# Minibinder variants against a SnoaL-like domain-containing protein

Target, a SnoaL-like domain-containing protein: MNVDKFSCNHDSRVAVQRLVEFYEGLTGEHLQRLDAYYAADAFFKDPFNEVRGVTAIASIFEHMFASLQEPRFVVTQTLVQGHRAFLEWEFRFRLGLWRFEVEQCIRGASSVCFDCEGRVTHHRDYWDTAEELYEKLPLLGVLMRWLRRRVSAPAKSVHTDDSAS

Starting binder: SAKADALSLRLMVLMGKAQTAILIFALGDDTEDQLDEIEELIDQIEDTLEEGRGNDSEVFRLARRFARRARAYVARSRRILRQ

A model of the two together, with the target as the first chain:
């Protein structure tokens, strides 16, 4: 047995709690201290990114915070086993494209691994881009009204101009 | 009419594609190439609106507002990237 690996006295539950607090309190100020939570050569992957190194990871978060309005994470569940944890979360934000935009919500999970110092060495985000992005059309009400008009509309539609040749 | 219905459907599809491209930019693909892709989609929305000039349906009114706001988003995002 490798005694050095078991002599690392970190509690993964403590490391997970620190990471949860970091995510839920994430601000631009916290991004400058990312090296307190991630190993210098940590691996990070999500649906759009695959990078290595804490500087590259920080750039991903900095871009999100610059590109979105009121971004925040809400961690809803954690599971810890050995040096690994799984976190379920909601990521909430606005884009600013609609006058009375409803807050967006991406539901996802993170698989993380910790080193002996309780820093993340491997981080992979899982969320379904088809379900969370492509299927959440903000225009569903417009589409449904348009479809109802076609099903129930009589002959005098607003498109009679096409018959005036 | 069939033409006006086709234009309305095209606008809804294009707005969906543009919103998705904006989300992709915001969530990770932060390049000027991605912003250029968004602008191409906005251009197609505006071309479709011009093809249906005179249509004042809910879809057309929404598409005009969407294109204006999406262009503002791209302009702001491009300024940020160039800093």
């Amino acid at each position: 047995m490798n005694v050095d690996k078991f002599s690392c006295n970190h509690d993964s539950r403590v490391a997970v709690q620190r990471l949860v607090e970091f995510y839920e309190g994430l601000t631009g100020e916290h991004l400058q201290r990312l090296d307190a939570y991630y190993a210098a050569d940590a691996f990070f992957k999500d649906p759009f990114n695959e990078v290595r190194g804490v500087t590259a990871i920080a750039s991903i978060f900095e871009h999100m915070f610059a590109s979105l309005q009121e971004p925040r994470f809400v961690v809803t569940q954690t599971l810890v086993q050995g040096h690994r944890a799984f976190l379920e979360w909601e990521f909430r934000f606005r884009l600013g494209l609609w006058r009375f935009e409803v807050e967006q919500c991406i539901r996802g999970a993170s698989s993380v691994c910790f080193d002996c110092e309780g820093r993340v060495t491997h981080h992979r985000d899982y969320w379904d881009t088809a379900e969370e992005l492509y299927e959440k059309l903000p225009l569903l009400g417009v589409l449904m009204r348009w479809l109802r008009r076609r099903v129930s509309a009589p002959a005098k539609s607003v498109h009679t101009d096409d018959s005036a040749s | 009419s069939a033409k006006a219905d086709a234009l309305s459907l095209r606008l809804m599809v294009l707005m969906g594609k543009a919103q998705t491209a904006i989300l992709i930019f915001a969530l990770g693909d932060d390049t000027e190439d991605q912003l250029d892709e968004i602008e191409e989609l906005i251009d197609q929305i505006e071309d479709t609106l011009e093809e249906g000039r005179g249509n004042d349906s809910e879809v057309f009114r929404l598409a005009r507002r969407f294109a204006r706001r999406a262009r503002a988003y791209v302009a702001r995002s491009r300024r940020i990237l160039r800093q």

All structures and binding outcomes here are computed predictions, with no experiment behind them.

## The end of helix 1 and the side of helix 3

The first step, Phe25Leu near the end of the binder's helix 1, leaves predicted binding essentially unchanged. Leucine keeps the backbone hydrogen bond to target His63 but gives up the ring's packing against it. Nearby backbone hydrogen bonds rearrange, which may compensate, and Phe25 stays.

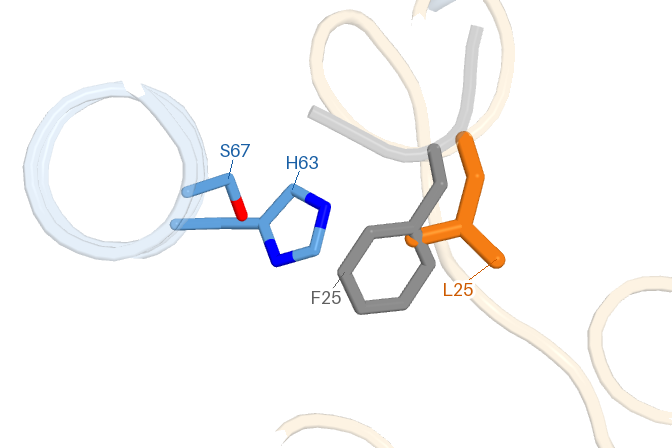
Phe25Leu beside target His63 and Ser67, with the old side chain in gray, the new one in orange and target residues in blue. Here and below, any dashes link polar atoms that lie close in one sampled model; the text goes by what most predictions agree on, which may be fewer bonds.

Arg65Asp, in helix 3, greatly improves predicted binding and is carried forward. The arginine has no stable partner on the target, and the aspartate only grazes target Arg99. Swapping a positive charge for a negative one there plausibly relieves repulsion. Elsewhere, binder Leu9, Gln19 and Arg76 gain contacts, so the benefit may not be wholly local.

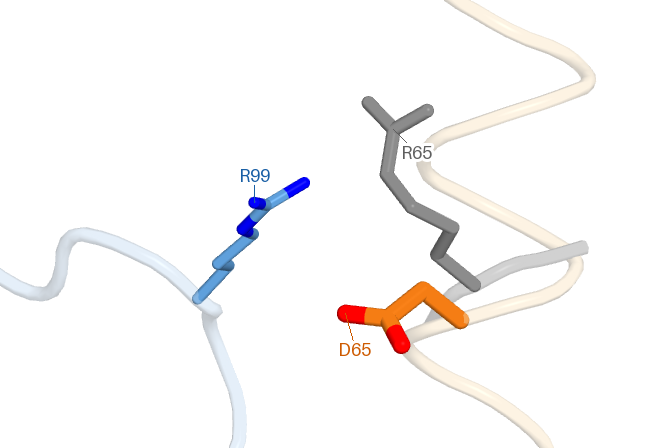
Arg65Asp shown with target Arg99.

## Along helix 1 and into the loop

Leu23Trp in helix 1, paired with Gly28Phe in the following loop, scores far below the best design so far. Tryptophan keeps leucine's partners, target Phe93, Leu95 and Leu133, and also reaches Gln104, Lys136 and Leu137. The new phenylalanine meets target Asp46, Phe48 and Trp127. However, binder Thr20 loses target Tyr134 and binder Ile24 loses target Phe48, suggesting that the added bulk unseats the helix.

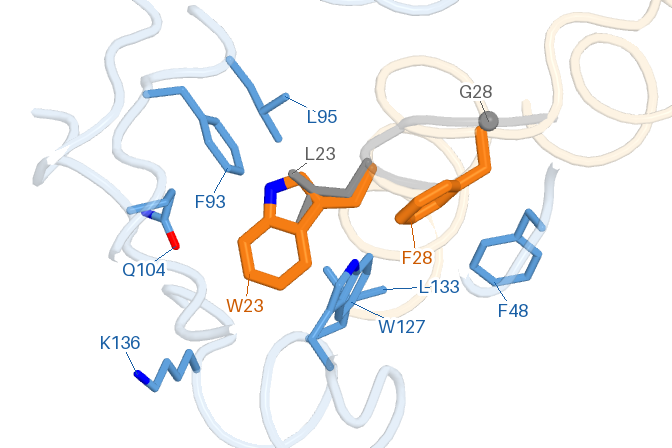
Leu23Trp and Gly28Phe among target Phe48, Phe93, Leu95, Trp127 and Leu133.

Asp5Glu, at the start of helix 1, sharply reduces predicted binding. Aspartate lies against target Trp146 and forms a salt bridge with target Arg150, whereas the longer glutamate pairs with target Arg149. Binder Glu58 loses its own bridge to that arginine, and binder Ser8 and Val59 leave the tryptophan. With the charge conserved, side-chain reach is the likely problem.

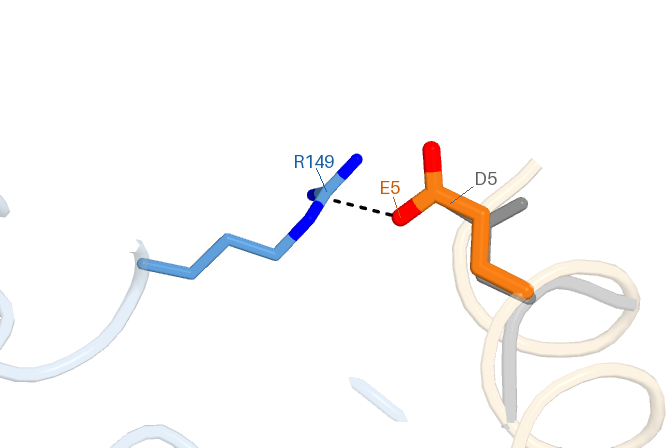
Asp5Glu with target Arg149, the old binder laid onto the new pose.

Asp29Pro in the loop and Ile80Arg near the end of helix 3 together improve predicted binding, and both are kept. Neither original residue engages the target consistently. Proline now rests on target Phe48 and may stiffen the loop, while arginine lies along target Ala66 and hydrogen-bonds to Ser67. Either replacement, or both, could account for the gain.

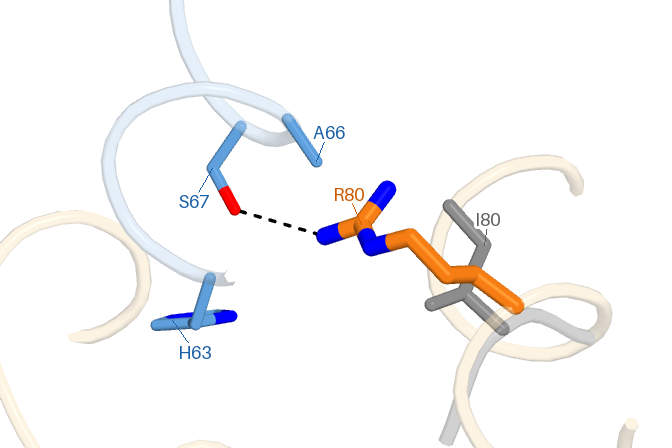
Ile80Arg beside target His63, Ala66 and Ser67.

## The face toward target Leu97 and Trp98

Combining Met15Ile in helix 1 with Phe66Val in helix 3 is predicted to be harmful. Binder position 15 trades target Trp98 for Leu139, and the smaller valine keeps target Trp98 but no longer reaches Leu97. Binder Gln19 also loses its hydrogen bond to the tryptophan, so the pair appears to loosen the hold on this target loop.

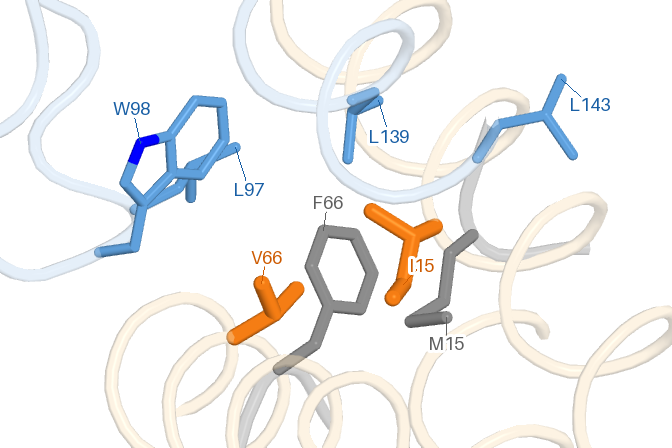
Phe66Val and Met15Ile with target Leu97, Trp98, Leu139 and Leu143.

With Arg69His in helix 3, predicted binding is about the same. Arginine stretches along target Leu97, Trp98 and Arg99, while histidine touches only Leu97. The longer reach therefore seems dispensable, although the best design so far retains Arg69.

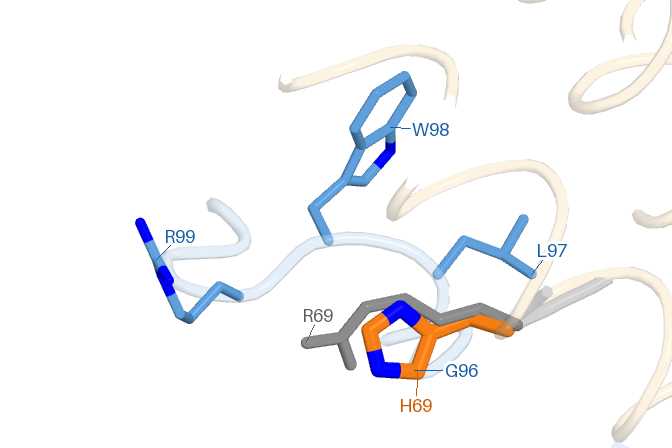
Arg69His beside the target loop from Gly96 to Arg99.

The next step joins Ile22Tyr in helix 1 to Asp30Gln in the loop, and predicted binding is greatly reduced. Tyrosine keeps isoleucine's contact with target Leu97 and adds Leu95 and a hydrogen bond to the Ser67 backbone. Glutamine adds hydrogen bonds to target His63 and Ser67. Meanwhile, binder Phe25 loses both its packing and its backbone hydrogen bond with target His63, which may outweigh the new polar contacts.

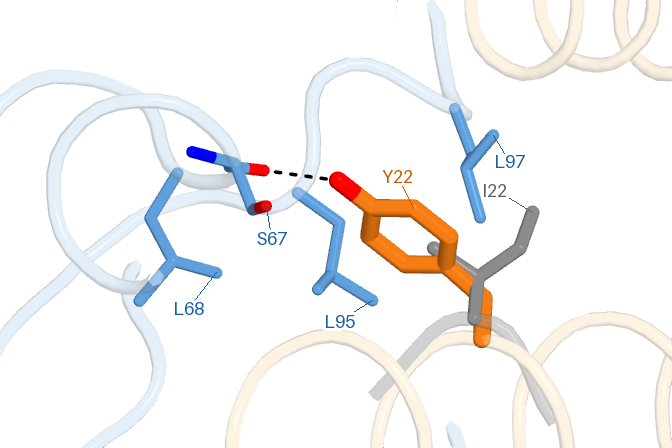
Ile22Tyr among target Ser67, Leu68, Leu95 and Leu97.

Met15Asp with Gly16Ile, neighbors in helix 1, scores far below the best design so far. The variant cannot be placed reliably on the target, so its contacts are unknown. Before the change, methionine leans on target Trp98 and glycine just brushes target Leu137. A charge and a branched side chain may both be hard to accommodate against this nonpolar surface.

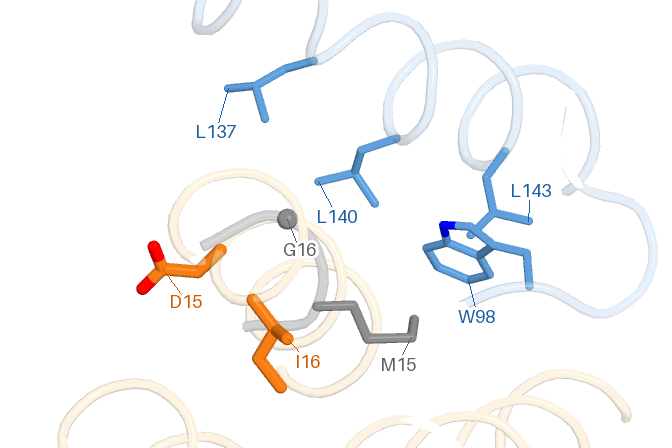
Met15Asp and Gly16Ile laid onto the earlier design's pose, with target Trp98, Leu137, Leu140 and Leu143.

Gln19Ile, a turn further along helix 1, reduces predicted binding. Glutamine sits against target Leu95 and Leu97 and hydrogen-bonds to Trp98. Isoleucine cannot make that bond and settles against target Trp98 and Phe100, while binder Thr20, Ile22 and Ile24 change or lose partners. The amide probably helps hold the helix in register with the target loop.

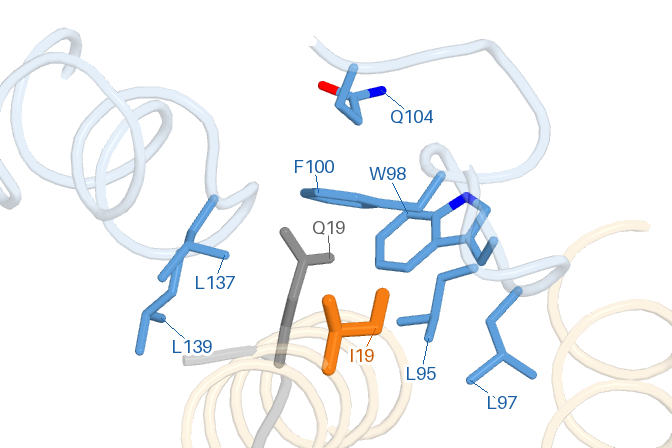
Gln19Ile with target Leu95, Leu97, Trp98, Phe100 and nearby residues.

## The edge at target His63

Phe25Leu, now made in the binder carrying Pro29, Asp65 and Arg80, scores below the best design so far. As before, the backbone hydrogen bond to target His63 survives and the ring's packing is lost. The contacts do not clearly explain why this is harmful here and harmless in the starting binder, but a replacement's effect can depend on its background.

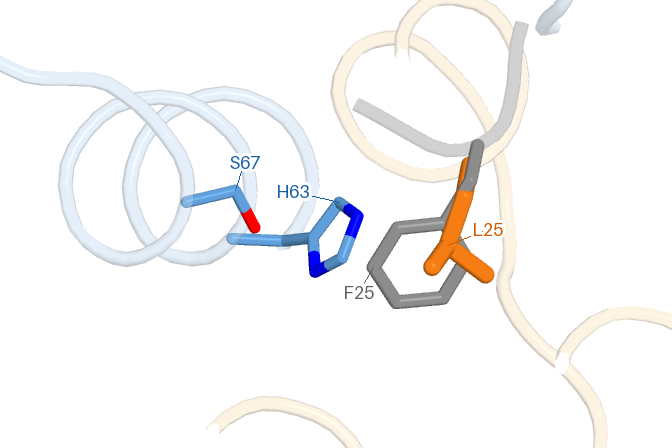
Phe25Leu in the later background, with target His63 and Ser67.

Phe25His together with Asp30Ser is predicted to be harmless and is not carried forward. Both new side chains stay against target His63 and the backbone hydrogen bond persists, although binder Tyr73 loses its bond to target Ser67. The comparison with leucine suggests that a flat ring matters more than hydrophobicity at binder position 25.

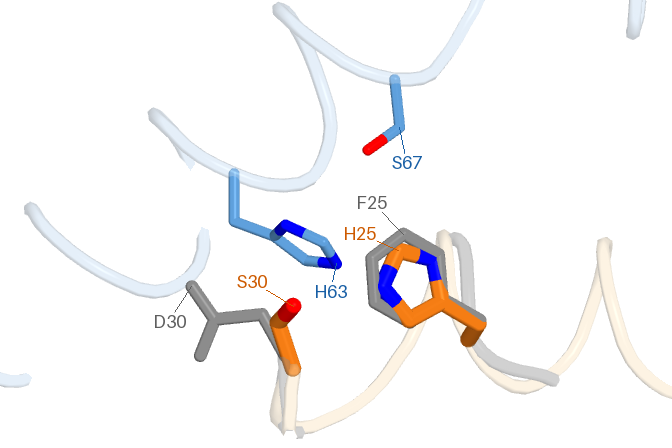
Phe25His and Asp30Ser next to target His63 and Ser67.

## Helices 1 and 3 around target residues 93 to 100

Predicted binding is essentially unchanged by Ile22Thr in helix 1. Threonine maintains the contact with target Leu97 and adds Leu95. It branches at the same carbon as isoleucine, which may let it fill a similar space despite its hydroxyl. Ile22 is retained.

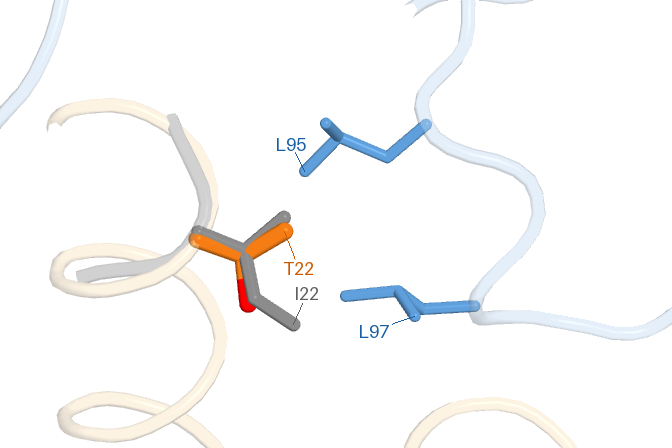
Ile22Thr with target Leu95 and Leu97.

Met12Lys in helix 1 plus Leu62Asp in helix 3 reduces predicted binding. In the best design so far, neither position has a lasting target contact. The aspartate now lies against target Trp98 and the lysine skims it, while binder Gln19 moves from target Leu95, Leu97 and Trp98 to Arg99 and Phe100. Charges beside the tryptophan may disturb how this loop is seated.

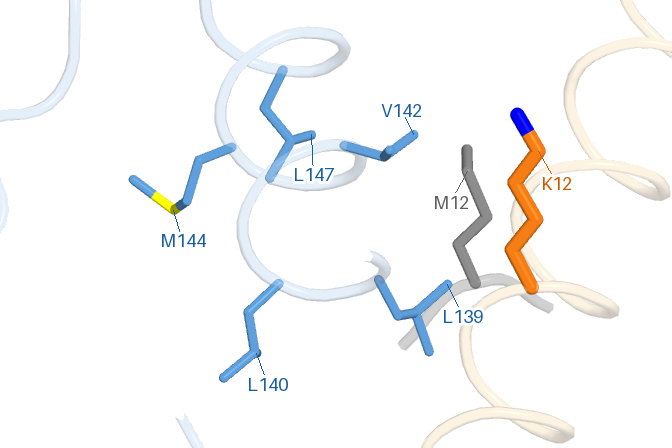
Met12Lys with target Leu139, Leu140, Val142, Met144 and Leu147.

A step within helix 3, Arg69Phe with Arg80Gln, is predicted to be harmful. Phenylalanine covers the same target residues as arginine, Leu97 to Arg99. Glutamine loses the hydrogen bond to target Ser67 and scarcely reaches Ala66. That makes binder position 80 the likelier cause, though neither replacement is tested alone.

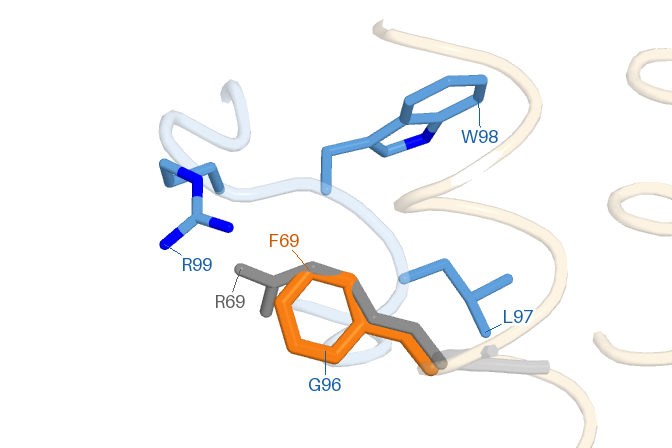
Arg69Phe alongside target Gly96, Leu97, Trp98 and Arg99.

Ile22Leu in helix 1 and Phe66Leu in helix 3 jointly score below the best design so far. Binder position 22 still meets target Leu97, but position 66 loses it and keeps only Trp98. Valine shows the same loss, which suggests that spanning both target residues takes something as broad as the phenyl ring.

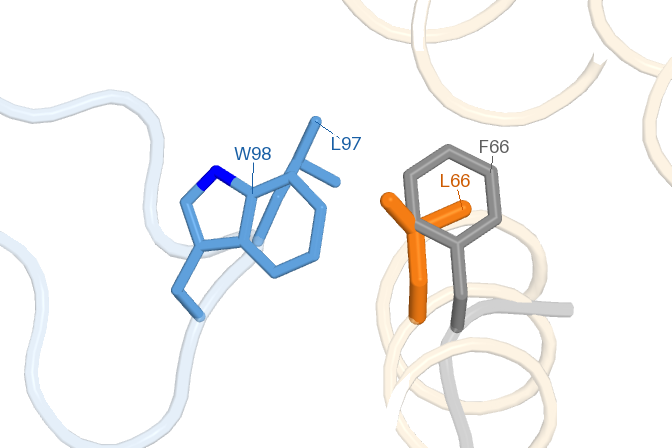
Phe66Leu beside target Leu97 and Trp98.

Leu23Val in helix 1 with Glu58Pro in helix 3 leaves predicted binding about level, and neither is adopted. Valine holds target Leu95 and Leu133 but falls short of Phe93, and binder Leu27 loses target Ile106. Binder position 58 has no steady partner before or after. A somewhat smaller nonpolar side chain appears acceptable at position 23.

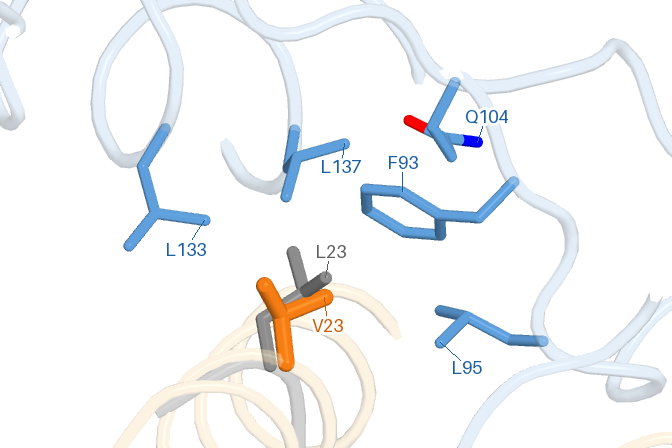
Leu23Val among target Phe93, Leu95, Gln104, Leu133 and Leu137.

## The whole interface

The best design overall carries Asp29Pro, Arg65Asp and Ile80Arg, and scores far above the starting binder in predicted binding.

Final binder: SAKADALSLRLMVLMGKAQTAILIFALGPDTEDQLDEIEELIDQIEDTLEEGRGNDSEVFRLARDFARRARAYVARSRRRLRQ

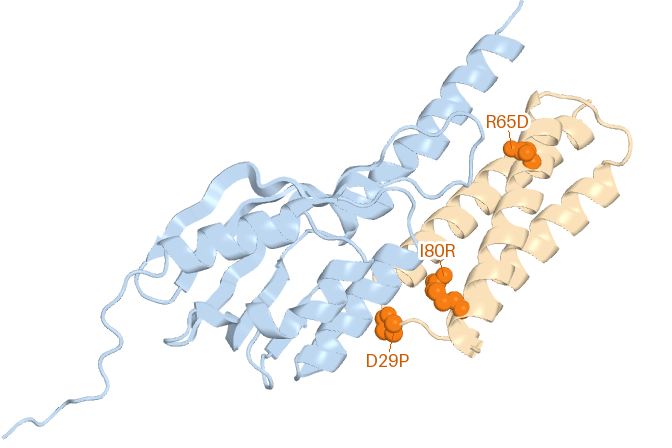
The final complex, with the target in pale blue, the binder in pale orange and side chains that differ from the start as orange spheres.

The predictions favor a binder whose helix 1 lays moderately sized nonpolar side chains on the target's hydrophobic surface. Binder Leu23 meets target Phe93, Leu95 and Leu133, binder Ile24 meets target Phe48, and binder Leu27, never varied here, reaches target Phe48, Met64, Ile106, Trp127 and Leu133. Beside them, position 25 does best with a ring and a backbone hydrogen bond to target His63.

At the target's Leu97 and Trp98, the favored binder has a hydrogen-bonding glutamine at 19 and a compact branched residue at 22. Paired replacements also point to methionine at 15 and phenylalanine at 66. Near target Arg99, aspartate is strongly preferred to arginine at binder position 65, while binder Pro29 and Arg80 are favored as a pair.

The predictions argue against adding bulk at binder positions 23 and 28 together, introducing charges against target Trp98, and gaining hydrogen bonds at the expense of binder Phe25. They also disfavor lengthening binder Asp5, although it has no steady target contact in the final model. Several low-scoring variants add contacts while displacing existing ones, so each replacement is best judged along with what its neighbors lose.